# Redesigning a nanobody against a Streptomyces protein

The target is a Streptomyces protein containing a peptidoglycan binding-like domain, and the sequence used here may be just one domain of it.

Target sequence: MNPCDDYAAVETAAGTVWLPVCSGTDTTCELRWEHQGPEHKSPAALALQVSLNQCYNQGLTEDGYFGPVTEAALKRVQAQIGAFVDGVYGPFTRDAMLHAGTWGDERIRYNGPGGT

Starting nanobody: QVQLVESGGGLVQPGGSLRLSCAASGFTVSDYYMYWVRQAPGKGPEWLSHMSHRLGFTKYTDSVKGRFTISRDNAKNTLYLQMNSLKPDDTAVYYCVARSSTSYRGYYWGQGTQVTVSS

The predicted pose of the binder on its target:
Amino acid sequence: MNPCDDYAAVETAAGTVWLPVCSGTDTTCELRWEHQGPEHKSPAALALQVSLNQCYNQGLTEDGYFGPVTEAALKRVQAQIGAFVDGVYGPFTRDAMLHAGTWGDERIRYNGPGGT
Amino acid sequence: QVQLVESGGGLVQPGGSLRLSCAASGFTVSDYYMYWVRQAPGKGPEWLSHMSHRLGFTKYTDSVKGRFTISRDNAKNTLYLQMNSLKPDDTAVYYCVARSSTSYRGYYWGQGTQVTVSS
């Protein structure tokens, strides 16, 4: 599965959300700690951190670095929502979690490509 | 105190250009997510563009992509929106909006500046 390398505004029936994407708009991608240093920043990781903070109150520094602190926060959220607790953001975790709306304080489920 | 003051609005003909400015005080613009939002008469607010905090990633809604450019000048603590190829449908009050990178309740609005695109 391709790594997420950007984020995009993705429309759902409940509103527009920021999602990690690859290849422009493909939401089928993954994020994980690559064991690279904090200089490795990514717009995709930033979008995930925003959703973890806004929807799940994880208190992350929104710095675009998927590191050990972001991994630990993702594991806590995965446990809370009943996903596999592997610290890897992928399609299953994507569909199980709430995501930050592009505007305001909205928290919205994304139900996969072509979903509502 | 966080304050945002927009300027640069006015009347312009279709196809024209304007640059909006948003002077910020009480915070450093590179520490906040910055947005341009507009509201046309009888419509709800529409986000147009945002710039992430110190990383500076930019995004645009489809209706302005390629025509509008968000930017900032950190030395002047000021956000800009360059608007090109203006259309009558761009007529609205334009707001500068700031959000803390860790706050979900901290949206701060400017007073707005009117942009009118008409012959």

The site on the target spans strands (D6, Y7, A9, W18), helical residues (P43, L46, V50, N53, Q54) and loops around E62 and W103. Numbering is sequential along each chain and follows no antibody scheme.

All structures and binding effects here are computed, not measured. Each round changes the best design so far, called the incumbent, and is compared with it.

## Round 1: Y35E, F57W, S101D

What happens with new acids in the binding loops CDR1 and CDR3, plus a larger ring in CDR2?

Prediction: The changes strongly destabilize the complex. In the incumbent, Y35 rests on target W103, F57 meets target Y7, S42, P43 and L46, and S101 grazes target E62. The variant has no reliable pose, so the cause is unresolved.

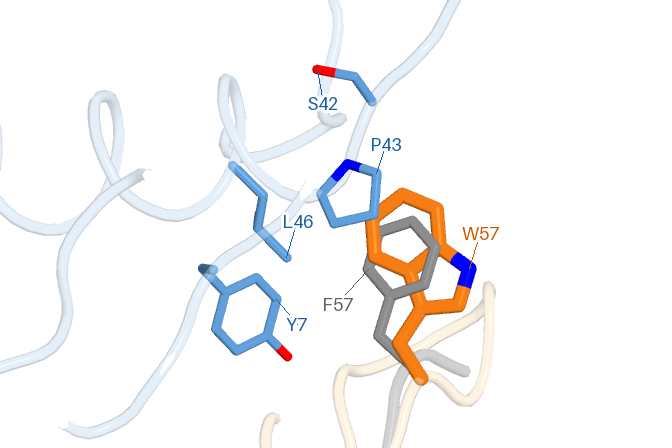
F57W beside target Y7, S42, P43 and L46, with the old side chain gray, the new one orange and target residues blue. Throughout, dashed lines are the polar contacts of just the one model drawn; the text counts only contacts that most of the models share.

## Round 2: S52H, L55R, K59H

How does CDR2 take two histidines and an arginine?

Prediction: The complex is greatly destabilized. Binder K59 originally forms a salt bridge with target D6, which a shorter, mostly neutral histidine probably cannot replace. With three changes and no dependable structure, that remains a guess.

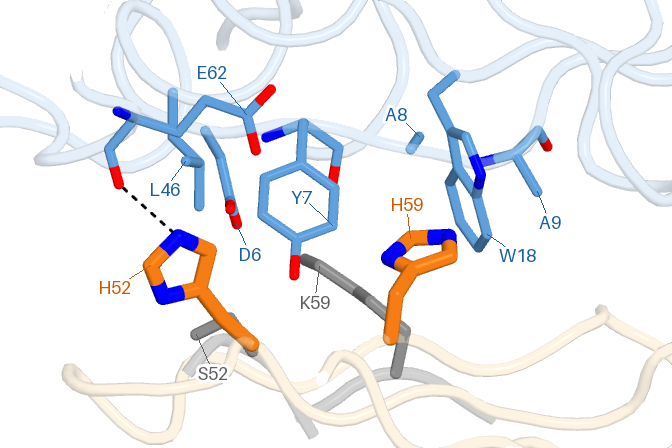
K59H and S52H among target D6, Y7, W18, L46 and E62.

## Round 3: R54H, L55R, Y104L

What if a CDR2 arginine moves along one position while CDR3 trades a tyrosine for leucine?

Prediction: Together they sharply destabilize the complex. Beforehand, binder L55 leans on target D63, R54 skims the same loop, and Y104 lies against target Q54 and D105. The variant cannot be placed with confidence, leaving no contacts to explain the loss.

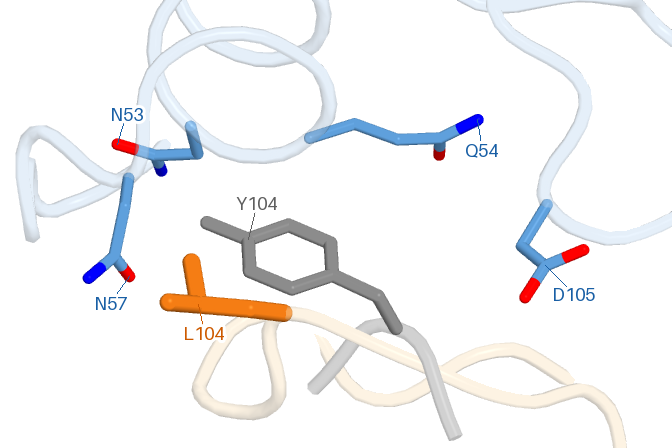
Y104L near target N53, Q54, N57 and D105.

## Round 4: V97P, R105H, Y107W

How does CDR3 respond to a proline, a histidine and a tryptophan?

Prediction: The trio stabilizes the complex and is carried forward. Binder W107 keeps the tyrosine's packing against target W103 and G104, but hydrogen-bonds to target D105 instead of the G104 backbone. Its broader ring may cover this loop better. Binder positions 97 and 105 make no lasting contact before or after, though they could contribute through loop shape.

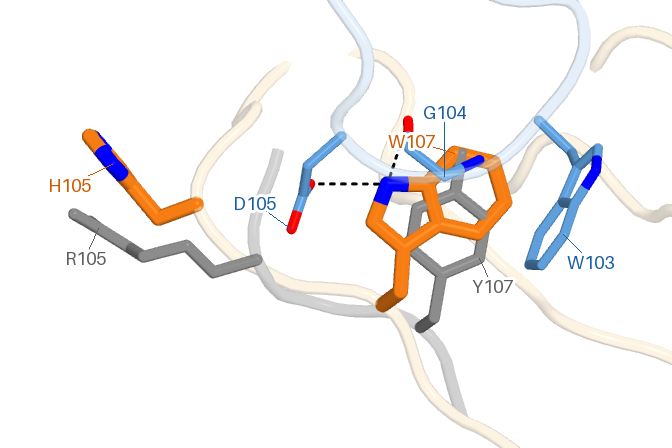
Y107W and R105H beside target W103, G104 and D105.

## Round 5: Y33I, K59Y

What comes of removing a tyrosine from CDR1 and adding one to CDR2?

Prediction: The pair strongly destabilizes the complex. The incumbent's Y33 hydrogen-bonds to target E62, and its K59 pairs with target D6. Isoleucine lacks the hydroxyl and tyrosine the charge, so both acids may lose partners, though no trustworthy pose confirms it.

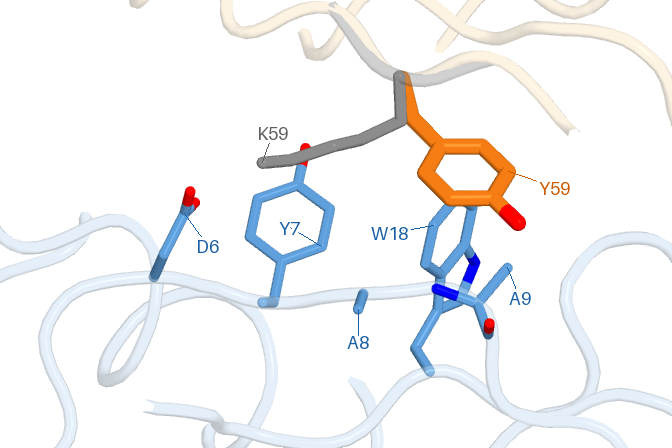
K59Y laid onto the earlier design's pose, near target D6, Y7 and W18.

## Round 6: Y35H

Does a smaller ring suit this CDR1 position?

Prediction: Histidine stabilizes the complex and joins the incumbent. Binder Y35 presses on target W103, whereas H35 only brushes target W18, T102 and W103. Binder W107 also loses its hydrogen bond to target D105. These contacts do not explain the gain; perhaps tyrosine crowds the spot.

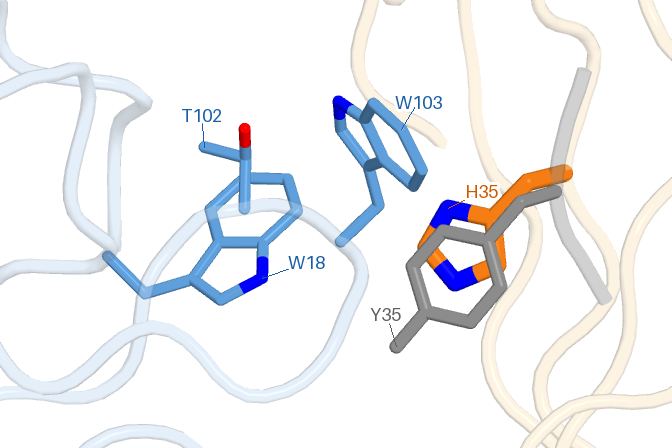
Y35H beside target W18, T102 and W103.

## Round 7: Y33N, H35Y

What if CDR1 takes asparagine at 33 and returns to tyrosine at 35?

Prediction: This heavily destabilizes the complex. Asparagine may be too short to reach target E62 as binder Y33 does, and H35Y undoes the previous gain. The variant's placement is uncertain, and the two effects cannot be separated.

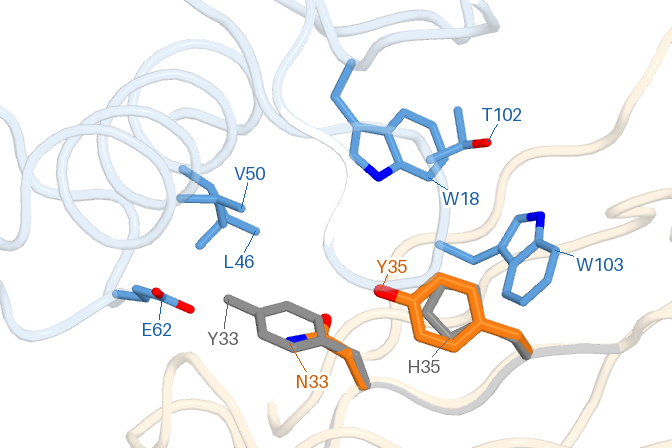
H35Y and Y33N laid onto the earlier design's pose, with target W18, V50, E62 and W103.

## Round 8: L55N, F57Y

How do two more polar side chains fare in CDR2?

Prediction: They destabilize the complex by a wide margin. Binder F57 sits against target Y7, P43 and L46, while L55 lightly touches target L46 and nearby residues. Polar groups may suit this greasy patch poorly, but no convincing pose emerges to check.

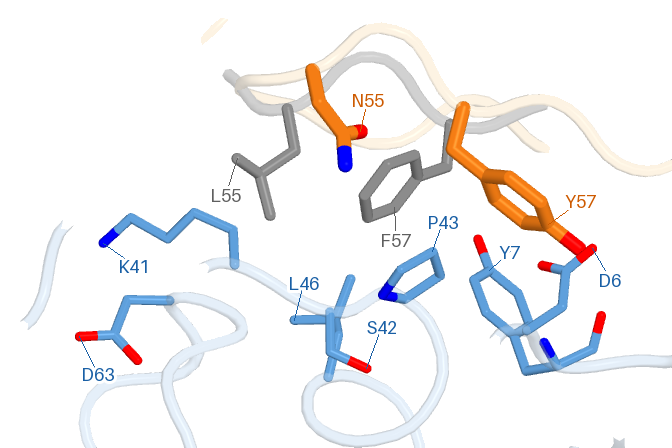
F57Y and L55N laid onto the earlier design's pose, near target Y7, P43, L46 and D63.

## Round 9: R54N, G106L

What follows from removing a CDR2 charge and replacing a CDR3 glycine?

Prediction: The complex is stabilized, and both changes are kept. Neither position holds a steady contact before or after, but CDR3's contacts shift. Binder Y104 leaves target D105, gaining packing against target N53 and a hydrogen bond to the target's G59 backbone. Binder H105 settles against target Q54. Leucine may restrict the loop helpfully, although neither change is tested alone.

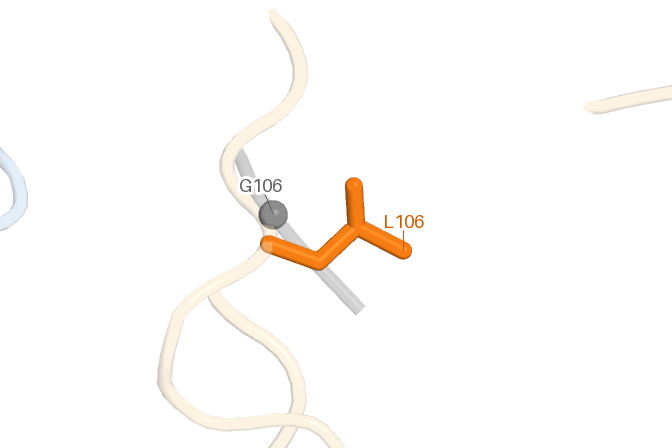
G106L, with no target residue close enough to draw.

## Round 10: Y104G

What happens without this CDR3 side chain?

Prediction: Glycine destabilizes the complex. Binder Y104's packing against target N53, Q54 and N57 disappears, along with its bond to the target's G59 backbone. Neighbouring H105 also loses its hold on target N57 and D105, suggesting that the tyrosine helps organize the loop.

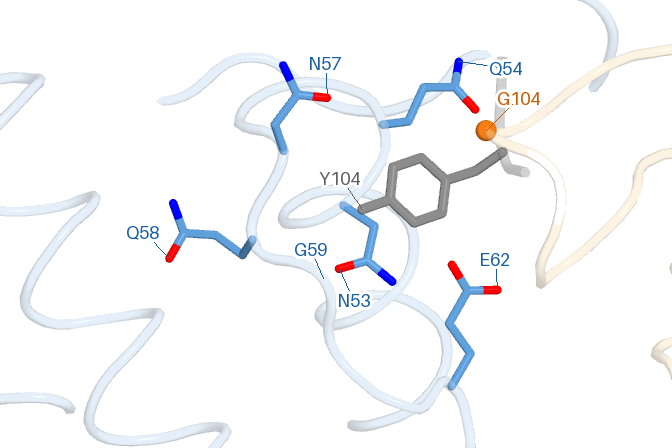
Y104G beside target N53, Q54, N57 and G59.

## Round 11: H35Y, W107Y

How does the incumbent fare with two original tyrosines restored?

Prediction: The double reversal strongly destabilizes the complex. Binder Y35 regains packing against target W103, while position 107 loses it and keeps only target G104. Binder Y104's bond to the target's G59 backbone also goes. Round 6 suggests that position 35 accounts for part of the loss.

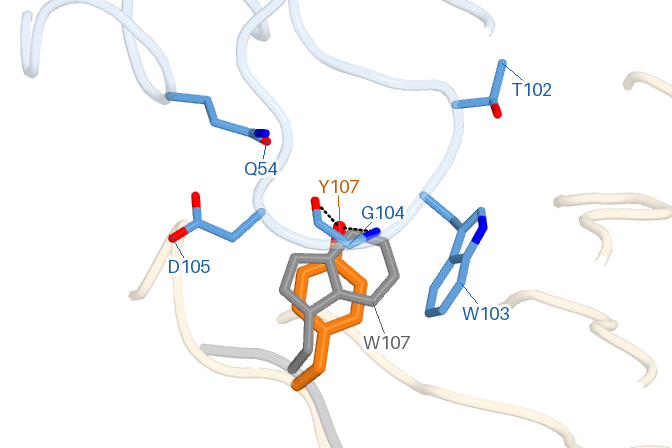
W107Y near target Q54, W103, G104 and D105.

## Round 12: Y104M

Can methionine stand in for this CDR3 tyrosine?

Prediction: The swap destabilizes the complex. Binder M104 still touches target N53 and Q54, but gives up target N57 and the G59 backbone bond. Binder H105 loses its bond to target N57 too. Hydrophobic bulk apparently cannot replace a ring tipped with a hydroxyl.

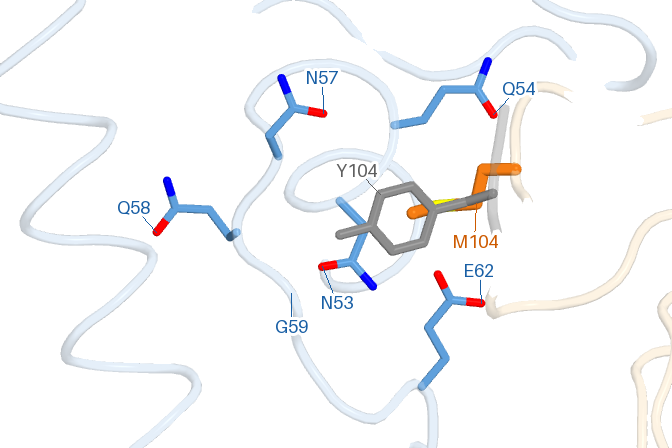
Y104M beside target N53, Q54, N57 and G59.

## Round 13: R99V

What does valine do in place of this CDR3 arginine?

Prediction: It destabilizes the complex. Binder R99 forms a salt bridge with target E62 and a hydrogen bond with target Q54; short, nonpolar valine offers neither. Binder Y33 also loses packing against target V50 and E62, and Y104 loses its backbone partner, so arginine may support the surrounding contacts.

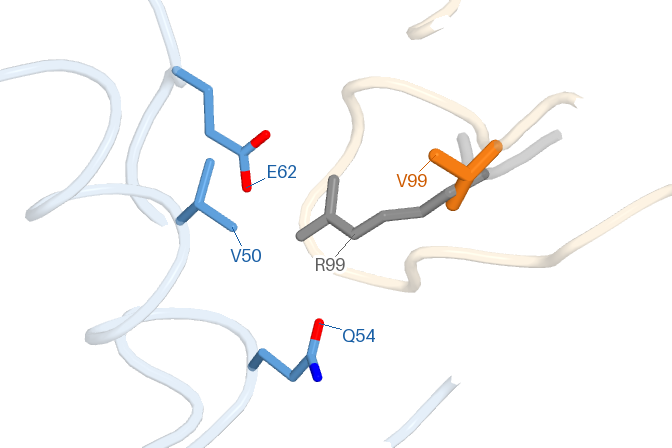
R99V with target V50, Q54 and E62.

## Round 14: S101N, W107G

What if CDR3 takes an asparagine and a glycine?

Prediction: The complex is severely destabilized. Binder position 101 grazes target E62 either way, but G107 loses the tryptophan's contacts with target W103 and G104. Binder Y104 and H105 shed hydrogen bonds, although H35 now rests on target W103. The missing ring is the likelier cause, but it is not isolated.

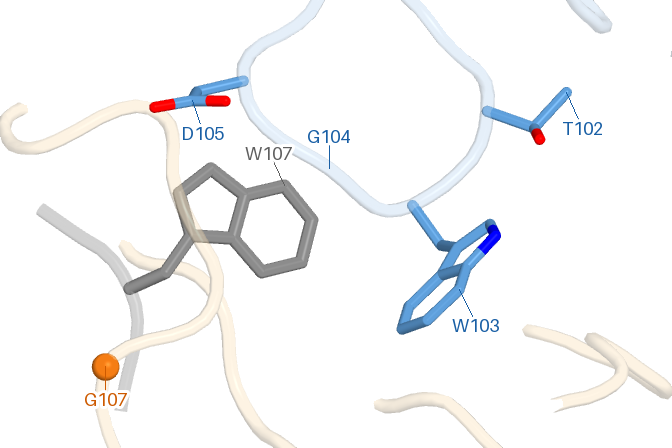
W107G beside target T102, W103, G104 and D105.

## Round 15: K59I

How does isoleucine compare with lysine in CDR2?

Prediction: This single change strongly destabilizes the complex. Binder I59 preserves packing against target Y7 and W18, but loses the salt bridge to target D6 and the hydrogen bond to the target's Y7 backbone. Those polar interactions therefore seem central to lysine's value.

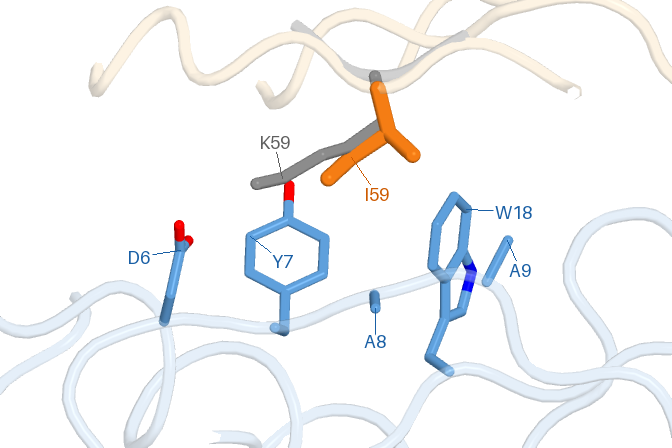
K59I near target D6, Y7 and W18.

## Round 16: H35Y, S52H, F57L

What results from restoring tyrosine 35 while adding one CDR2 ring and removing another?

Prediction: The combination greatly destabilizes the complex. Binder Y35 meets target W103, L57 keeps phenylalanine's partners, and H52 reaches target L46 and hydrogen-bonds to E62. Meanwhile, binder R99 switches its salt bridge from target E62 to D105, and binder N54 replaces H53 at the E62 backbone. The new contacts may displace better ones, though H35Y probably contributes too.

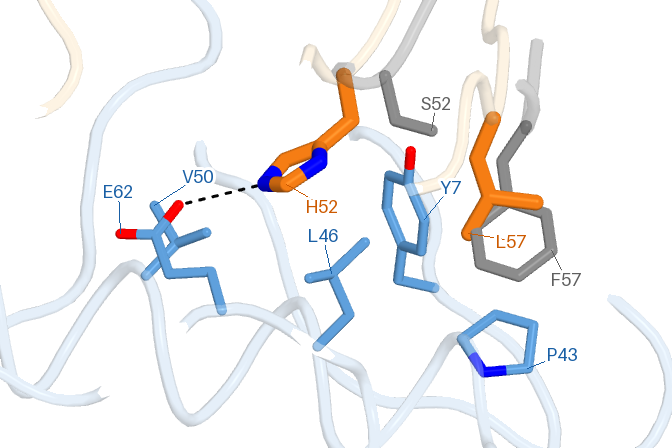
F57L and S52H among target Y7, P43, L46, V50 and E62.

## Round 17: W107Y

What does tyrosine do at this CDR3 position on its own?

Prediction: It destabilizes the complex. Both rings lie against target W103 and G104 and bond to the G104 backbone, and binder H35 even gains packing on target W103. The contacts alone do not explain the loss, but tryptophan's larger surface may fit better. The steeper drop in round 11 is consistent with an added cost from H35Y.

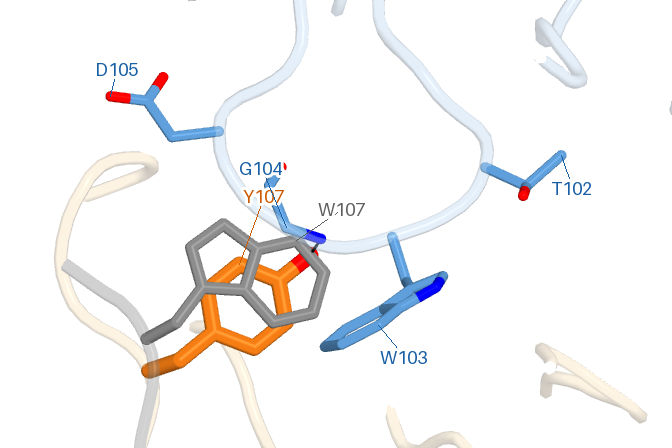
W107Y beside target T102, W103, G104 and D105.

## Round 18: Y33F, S52Y, R99H

How does one different ring in each binding loop fare?

Prediction: The set sharply destabilizes the complex. Binder F33 and H99 lose steady contact with the target, including E62, and binder H53 loses its bond to that residue's backbone. Binder Y52 now packs against target L46, V50 and E62, and both it and Y104 hydrogen-bond to E62. These replacements apparently fail to make up for the original network.

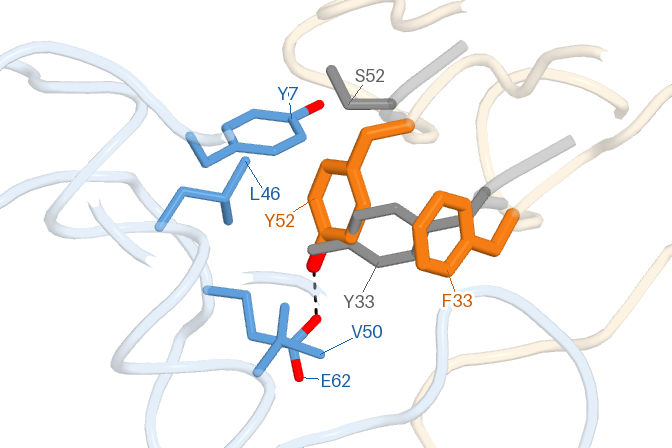
S52Y and Y33F near target Y7, L46, V50 and E62.

## The final design

The overall best is the design from round 9, carrying Y35H, R54N, V97P, R105H, G106L and Y107W. Together these changes are predicted to stabilize the complex greatly relative to the start, with moderate confidence in the modelled interface.

Final nanobody: QVQLVESGGGLVQPGGSLRLSCAASGFTVSDYYMHWVRQAPGKGPEWLSHMSHNLGFTKYTDSVKGRFTISRDNAKNTLYLQMNSLKPDDTAVYYCPARSSTSYHLWYWGQGTQVTVSS

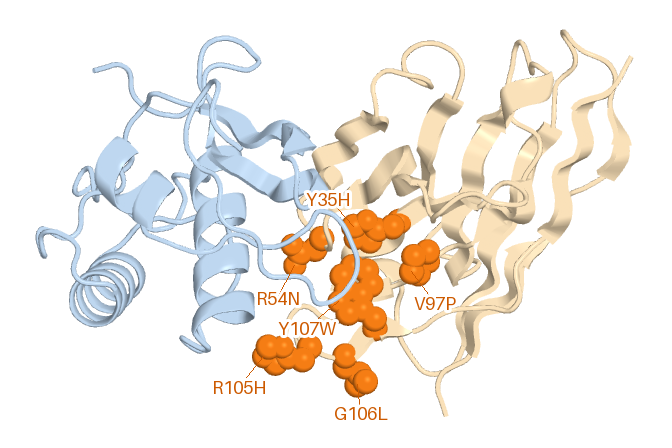
The whole final complex, with the target pale blue, the binder pale orange and side chains that differ from the start as orange spheres.

## What this target wants from a binder

The predictions favor positive partners for two target acids: binder K59 for D6 and R99 for E62. Binder Y33 and H53 add hydrogen bonds to E62's side chain and backbone, respectively.

They also favor aromatic cover around target W103. Tryptophan beats tyrosine at binder position 107, while the smaller histidine beats tyrosine at 35. The binder's framework residues V37, P45, W47 and W109 complete that patch, and its H50 and F57 meet target Y7, though none of these is tested individually.

Along target N53, Q54 and N57, the preferred partner is binder Y104, which offers both a ring and a hydrogen bond. Beside it, H105 bonds to target N57, D105 and R107 in the final model.

The predictions argue against nonpolar replacements at binder 59 and 99, losing the ring at 104 and shrinking 107. Replacing binder Y33, L55 or F57, or enlarging S52, also fares poorly, but only combinations support that caution.